# Minibinder variants against an elasmobranch lectin-like protein

The target is a lectin-like protein from Elasmobranchii, possibly a single domain: MDPGTKLLLFFASLCCCDLQAAEEDVAESKITERREHKRRKREQFCDVWCLPNWALYNYTCYRVLPGLRTWVDAEVYCQNMVPGGHLASLHSLETSEFLADLSLNTLNSNMVWVGASDKYKAQIFFWTDGSQWDYFLWQSNYPTVGLLNHHCVLLQCVGLDAHSMSNADCSQSFAAVCEYKPEFD

The starting design is an 88-residue minibinder: MSDEDDDRLIPFDEALERVIAGLRELFPDIEDGFLRFSRLKMERFDERYPGAEFELGEVREALEEAREKGNPNRAFRLLYQFIEEAAQ

Folding the sequences together gives this model.
Amino acid sequence: MDPGTKLLLFFASLCCCDLQAAEEDVAESKITERREHKRRKREQFCDVWCLPNWALYNYTCYRVLPGLRTWVDAEVYCQNMVPGGHLASLHSLETSEFLADLSLNTLNSNMVWVGASDKYKAQIFFWTDGSQWDYFLWQSNYPTVGLLNHHCVLLQCVGLDAHSMSNADCSQSFAAVCEYKPEFD
Amino acid sequence: MSDEDDDRLIPFDEALERVIAGLRELFPDIEDGFLRFSRLKMERFDERYPGAEFELGEVREALEEAREKGNPNRAFRLLYQFIEEAAQ
């Protein structure tokens, strides 16, 4: 990524990251002045939005797929739903917590496919969206090694191991979470 | 009705239910799971600002924004902003 592209993405990230965490002090005002002040702040919002039924978190849009699919079928489904769609990548505990909450509260799913695999070289994991492998939180005794076809990654959504990862047989069927990066208006 | 009714304050729970009901009306394809998750996010966010109240006009503005943009997510974003402002 060239320097100009990095700067643009960084700048856009700063604009959109503050939508939910704005801690600006607002002067005390009467109801009429409050309404006018609120209207002005709304006019300054960045226009980064998810499609209907997709939930925004940290500049990425997520959706839990109804139905159970193998890892490959889930990835293909995500790619077909939206341009740039993939099984979700995980880069922080906070993202894992968000996706677990999303999965439990939209479909009551206990485990979901995410976009990680070591299918091409054992123990060398990649994200299907091409993002850097820079975060993981494995369950105790995971990732397993030497088990046939255990090259695909689940996110645990409930219980003592909630928000942790495990590798599993790619041919098993689970719910899945898709992601895509919204474009700016 | 009048702009003066728009200044009437209602509690968070009522504002959220009015927005959700309006979104179901505006977007027939909106998914129950999406609304359930969005409600939980709003409720967790509101816990940081207990006692927040909303103007009826703010509820109307949230629904109008979603309608104009064809996107229910626009309504929830405005509610996030209103919660922060109401807590000041």

The site on the target includes a mostly nonpolar N-terminal stretch (P3 to L14), a basic helix (R34 to R42), a loop (F45 to W54) and a helix carrying F98, D101, L102, N105 and T106. All structures and changes in binding here come from computation, not experiment. Each variant is built on the parent sequence, meaning the best design so far.

## D29N + F45M + E61A

Binder loop residue D29 makes a backbone hydrogen bond with target N53, and E61 in helix 3 forms salt bridges with target R39 and R42. Binder F45 has no lasting contact. Benchmarked against the parent sequence, this variant ranks lower for predicted binding and is dropped.

The binder shifts, N29 only grazes target N53, and neither M45 nor A61 engages the target. Losing an acid opposite the basic helix is one plausible cost.

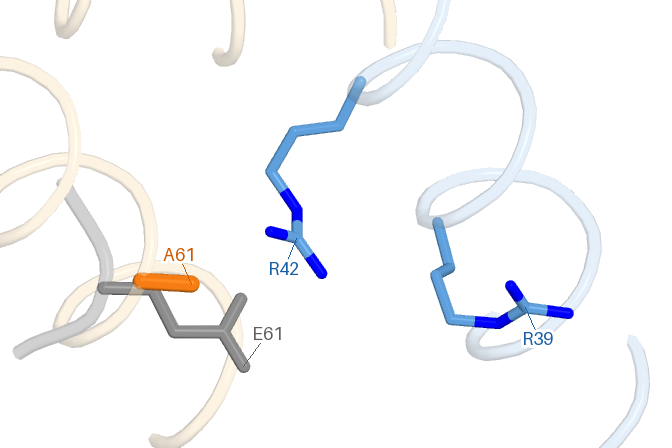
E61A near target R39 and R42, with the old side chain in gray, the new one in orange and target residues in blue. Each close-up shows one of several predicted models, with close polar atoms joined by dashes; the description keeps to bonds found in a majority of the models.

## K41Q + R74V

Binder K41 in helix 2 rests against target F98, and R74 in helix 4 against target W49. Given K41Q + R74V, the variant is expected to surpass the parent sequence in binding, and both edits carry forward.

The binder repositions, with V74 still against target W49 and Q41 brushing target D101. Both edits remove positive charge beside an aromatic ring, which may suit these nonpolar surfaces, though their effects cannot be separated.

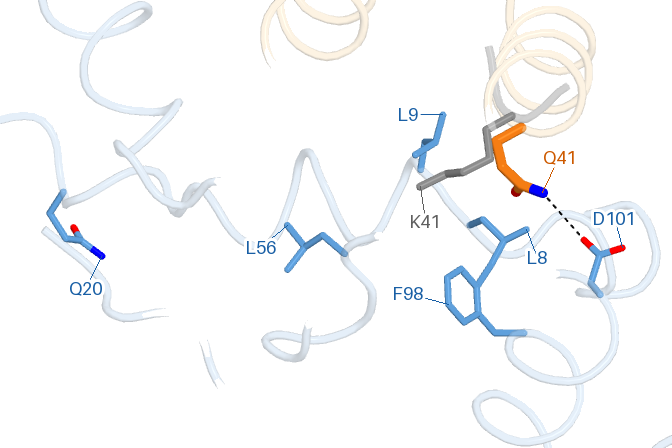
K41Q with nearby target residues, including F98 and D101.

## I30V + Y80A

Binder loop residue I30 grazes target N53, while Y80 in helix 4 leans on target A12. I30V + Y80A makes predicted binding stronger, and the pair joins the parent sequence.

V30 keeps the same light touch, and A80 loses the contact with target A12. A smaller side chain may let helix 4 settle better beside the target's N-terminal stretch, but the contacts show no clear gain.

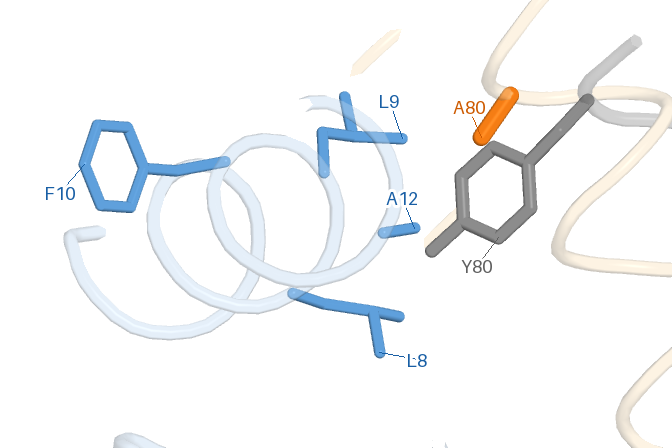
Y80A beside target L8, L9, F10 and A12.

## N71Y + E85A

Binder N71, in the loop before helix 4, hydrogen bonds to the backbone of target C50 and touches P52. Binder E85 forms a salt bridge with target K41. For this variant, the computed strength of binding shrinks, so the parent sequence stays.

Y71 lies against target W49 and C50, and A85 against target K38, but both polar interactions disappear. Binder N73 also loses its hydrogen bonds to the target C50 and L51 backbone. The added nonpolar contact apparently does not repay these losses.

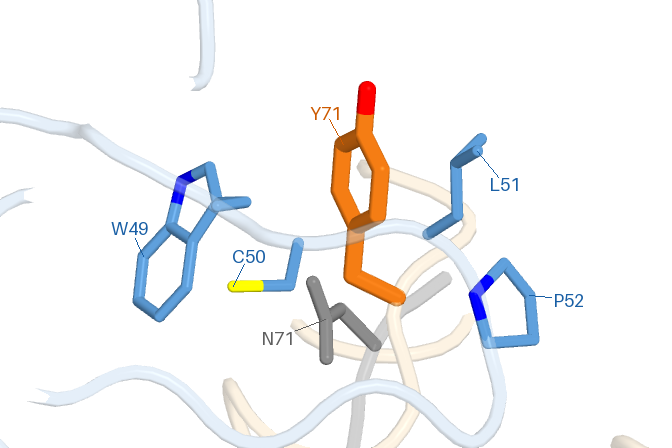
N71Y at the target loop from W49 to P52.

## R44I + E58D + F82K

Binder R44 in helix 2 pairs with target D101, and E58 in helix 3 with target R34 and K38. Binder F82 in helix 4 brushes target K38. Relative to the parent sequence, these edits make the predicted interaction weaker and are discarded.

None of the new residues holds a contact, and binder E85 loses its salt bridge with target K41. Isoleucine cannot pair with an acid, aspartate may be too short, and lysine brings like charge toward the basic helix. Any of these could contribute.

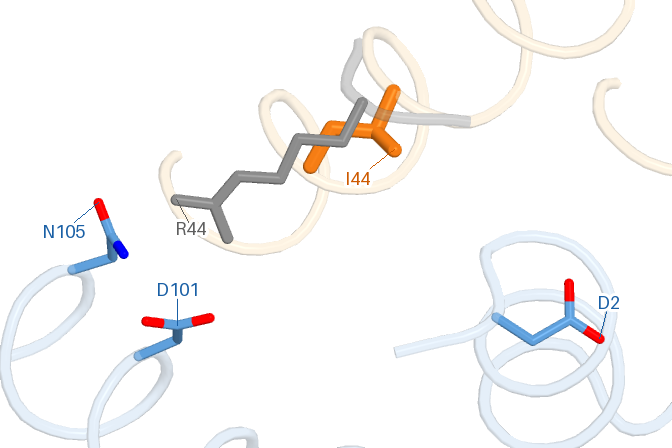
R44I with target D2, D101 and N105.

## F37I + E58D + N71W

Binder F37 in helix 2 nestles among target A55, F98, D101, L102, N105 and T106. Binder E58 pairs with target R34 and K38, and N71 bonds to the target C50 backbone. Against the parent sequence, this variant ranks far lower for predicted binding and is dropped.

The complex cannot be modelled reliably, so the new contacts are unknown. Disturbing three separate parts of the interface at once may be too much.

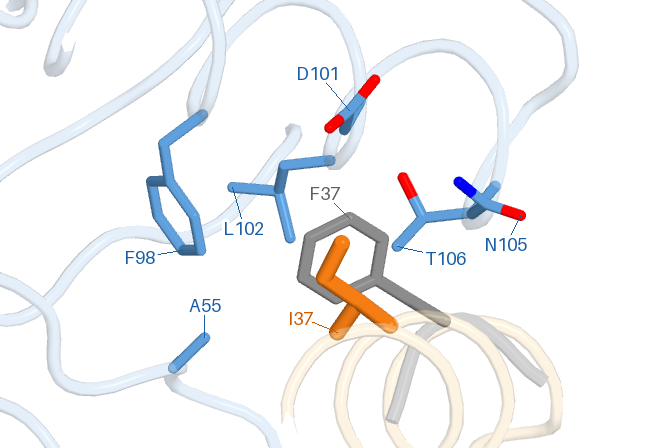
F37I among target A55, F98, D101, L102, N105 and T106.

## Q41F + E84N

Binder Q41 lightly touches target F98 and D101, while E84 in helix 4 has no regular partner. With Q41F + E84N, the variant is expected to fall short of the parent sequence in binding, and neither edit is kept.

F41 reaches target L7, F10 and F98, and N84 meets target L8. However, the binder moves, separating its F37 from target A55 and its D7 from target R35. The new ring may win local contact at the expense of the wider fit.

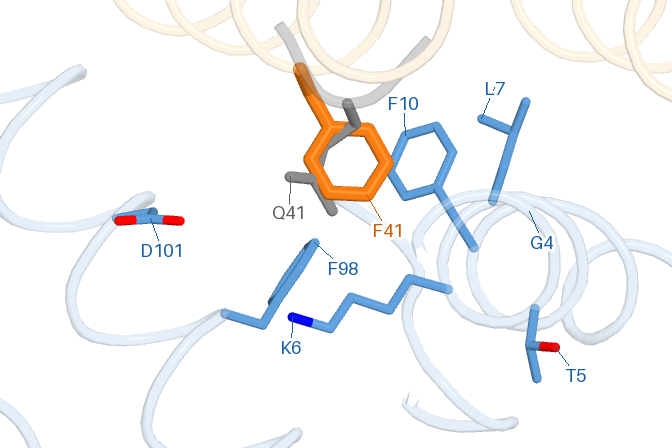
Q41F with surrounding target residues, including L7, F10 and F98.

## Q41A + F82Y

Binder Q41 sits at the edge of target F98 and D101, and F82 skims target K38. Q41A + F82Y makes modelled binding weaker, leaving the parent sequence in place.

A41 touches target F98, and Y82 finds no stable partner. Binder F37 trades target D101 and T106 for Y57, and binder R36 loses its hydrogen bond to the T106 backbone. This suggests that helix 2 is seated less favorably.

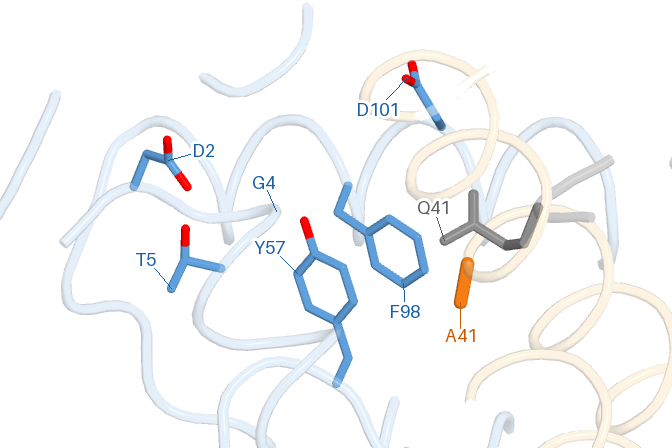
Q41A with nearby target residues, including Y57, F98 and D101.

## R36Y + F54Y + L78E

Binder R36 in helix 2 donates hydrogen bonds to the backbone of target N105 and T106. Binder L78 in helix 4 lies along target R42, and F54 in strand 2 has no consistent contact. For this variant, the predicted strength of binding falls, and the edits are set aside.

Y36 rests on target N105 without the hydrogen bonds, Y54 stays uninvolved, and E78 adds a salt bridge with target R42. Arginine is well suited to backbone carbonyls, so its loss may outweigh the new charge pair.

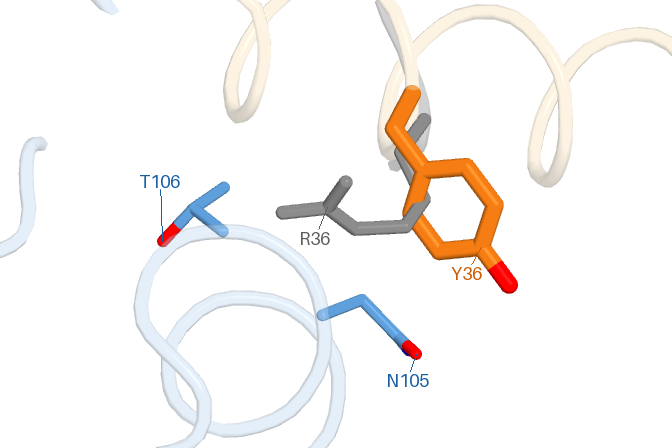
R36Y beside target N105 and T106.

## V30I + F34Y + A87Q

Binder V30 grazes target N53, F34 in helix 2 sits against target N53 and W54, and A87 in helix 4 makes no lasting contact. Relative to the parent sequence, these edits make the computed interaction much weaker, and none carries forward.

I30 and Q87 behave like the residues they replace, while Y34 loses target W54. Binder N71 also lets go of target P52, and binder N73 of the target L51 backbone. The added hydroxyl may disturb the fit along this loop, although these changes hardly explain so large a drop.

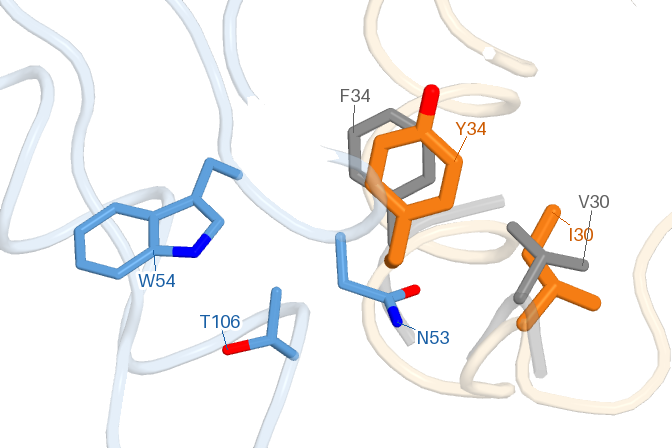
F34Y and V30I with target N53, W54 and T106.

## F37V + Q41M + Y49S

Binder F37 fills the pocket around target F98, L102 and N105, with Q41 just touching F98 and D101. Binder loop residue Y49 has no regular partner. Benchmarked against the parent sequence, this variant ranks far lower for predicted binding and is discarded.

V37 reaches only target L102 and N105, M41 meets target F98, and S49 remains unengaged. Binder R36 loses its bond to target T106, and binder E85 its salt bridge. A small, branched side chain probably cannot cover the surface that the ring does.

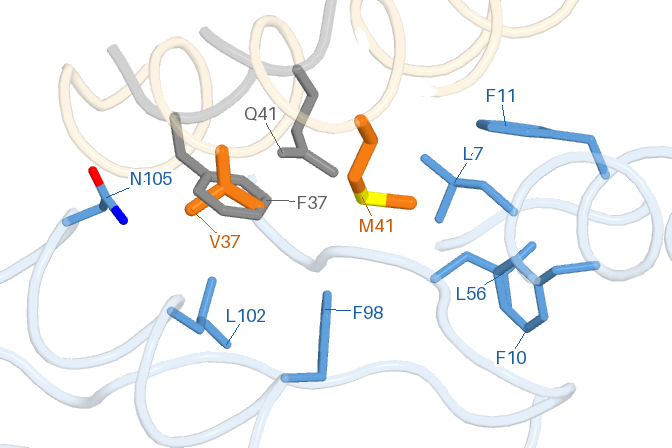
F37V and Q41M with target residues including F98, L102 and N105.

## D7N + E31R + F37I

Binder loop residue D7 pairs with target R35. Binder E31 makes a backbone hydrogen bond with target N53 and a salt bridge with R63, and F37 occupies its pocket. Given these edits, the variant is expected to fall far short of the parent sequence in binding, so it is dropped.

No trustworthy binding arrangement emerges. Isoleucine again replaces the ring, but two acids facing target arginines also go, one becoming an arginine itself, so F37I cannot take sole blame.

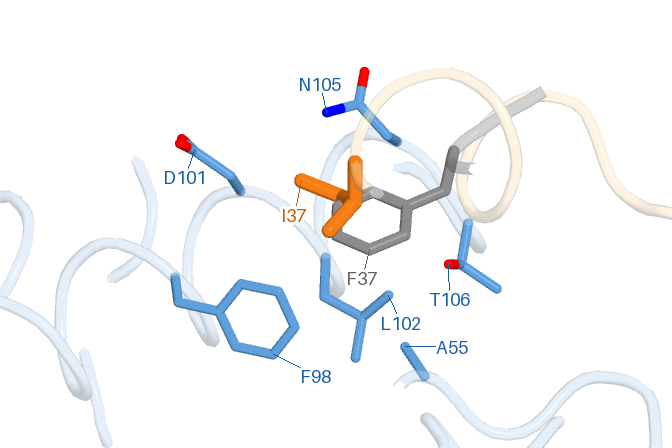
F37I at the pocket formed by target A55, F98, D101, L102, N105 and T106.

## E61D + A62I + R77G

Binder E61 now pairs with target R35, while its neighbor A62 has no steady partner. Binder R77 in helix 4 lies against target A12 and W49. E61D + A62I + R77G makes predicted binding stronger, and all three edits enter the parent sequence.

D61 forms salt bridges with both target R35 and R42, I62 stays unengaged, and G77 skims target L7, F11 and A12. Binder Y49, F76 and L78 gain contact with target P3, F11 and F45 respectively, though binder D7 and E55 lose their salt bridges to R35. Removing the bulky arginine may allow closer nonpolar packing, and the aspartate may also help.

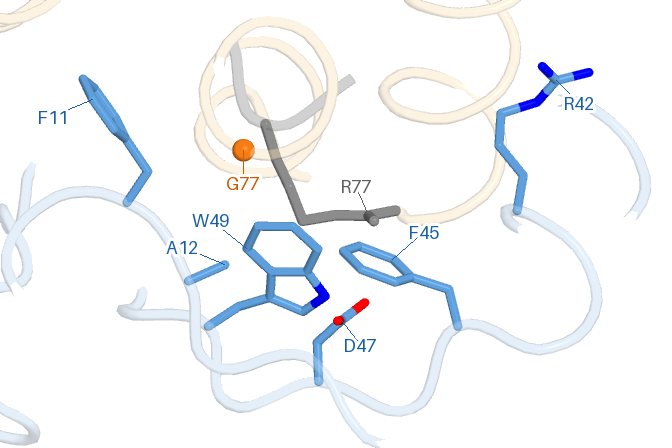
R77G with surrounding target residues, including F11, A12 and W49.

## L40Y + R48Q

In binder helix 2, L40 brushes target N105, and R48 sits near the like charge of target K6. For this variant, the modelled strength of binding stays about the same, and the parent sequence is retained.

Y40 touches target N105 and hydrogen bonds to D101, while Q48 removes the like-charge pairing. Binder R44, however, loses its salt bridge with D101, so gains and losses may cancel.

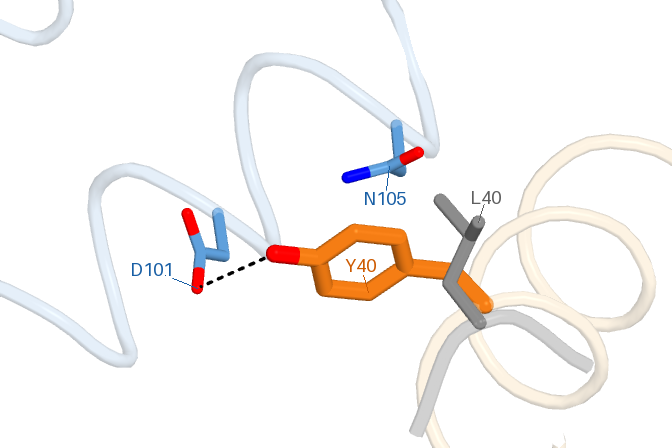
L40Y beside target D101 and N105.

## E53K + E84G

Binder E53 in strand 2 makes a backbone hydrogen bond with target R34, and E84 now rests on target L7. Relative to the parent sequence, E53K + E84G makes the predicted interaction neither stronger nor weaker, and it is not adopted.

K53 keeps the bond, which needs no particular side chain, while G84 only grazes target P3. New salt bridges from binder K69 to target D47 and from binder E85 to target K38 may offset the lost packing.

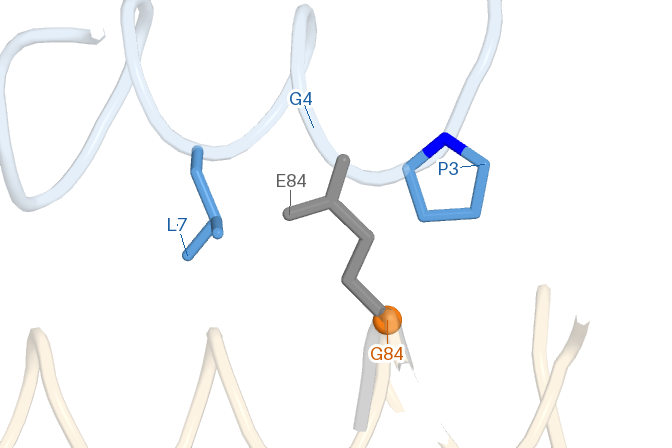
E84G near target P3, G4 and L7.

## F37H + F45L + F82Y

Binder F37 sits in its pocket, F45 in helix 2 has no lasting contact, and F82 leans on target K38. Benchmarked against the parent sequence, this variant ranks about equally for predicted binding, so the parent stays.

H37 keeps contact with target F98, L102 and N105 and adds a hydrogen bond to N105. L45 reaches target L7, and Y82 hydrogen bonds to target R42. A flat ring may be what position 37 needs, although the other edits could be compensating for a loss there.

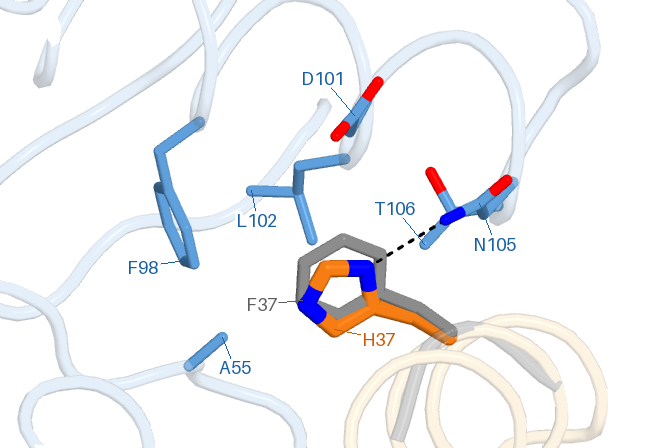
F37H among target A55, F98, D101, L102, N105 and T106.

## The best design

The best design carries I30V + K41Q + E61D + A62I + R74V + R77G + Y80A. Its interface is modelled with confidence, and its predicted binding is far stronger than that of the starting design.

Its sequence is: MSDEDDDRLIPFDEALERVIAGLRELFPDVEDGFLRFSRLQMERFDERYPGAEFELGEVRDILEEAREKGNPNVAFGLLAQFIEEAAQ

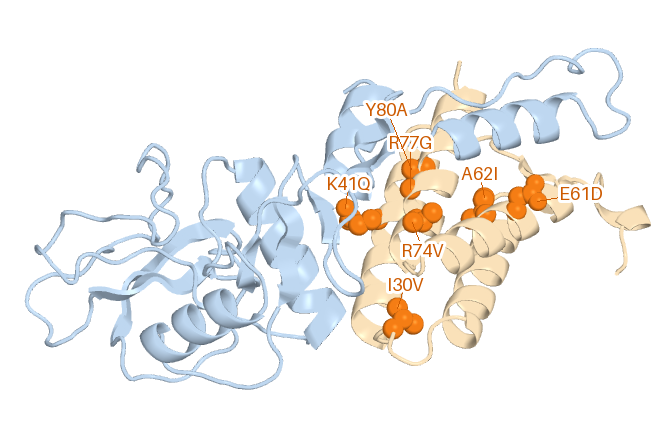
The final complex, with the target in pale blue, the binder in pale orange and side chains that differ from the start as orange spheres.

## What the target wants from a binder

Every variant combines edits, so preferences at single positions are inferences. The predictions favor a flat ring at binder position 37, against target F98, L102 and N105. Phenylalanine fits and histidine appears tolerated, whereas every variant with isoleucine or valine there fares far worse. Nearby, they favor binder R36 for the target N105 and T106 backbone, R44 for target D101, and glutamine at position 41.

Along the target loop, the predictions favor binder N71 and N73 as hydrogen-bond partners for the backbone, F34 against target N53 and W54, and E31 opposite target R63. The basic helix is best met by acids at binder positions 58, 61 and 85. On helix 4, small uncharged residues at 74, 77 and 80 appear to suit target W49 and the nonpolar N-terminal stretch.

The changes to avoid are aromatic residues at binder position 71, removing or shortening the acids at 58 and 85, and adding local contact at the cost of established backbone hydrogen bonds.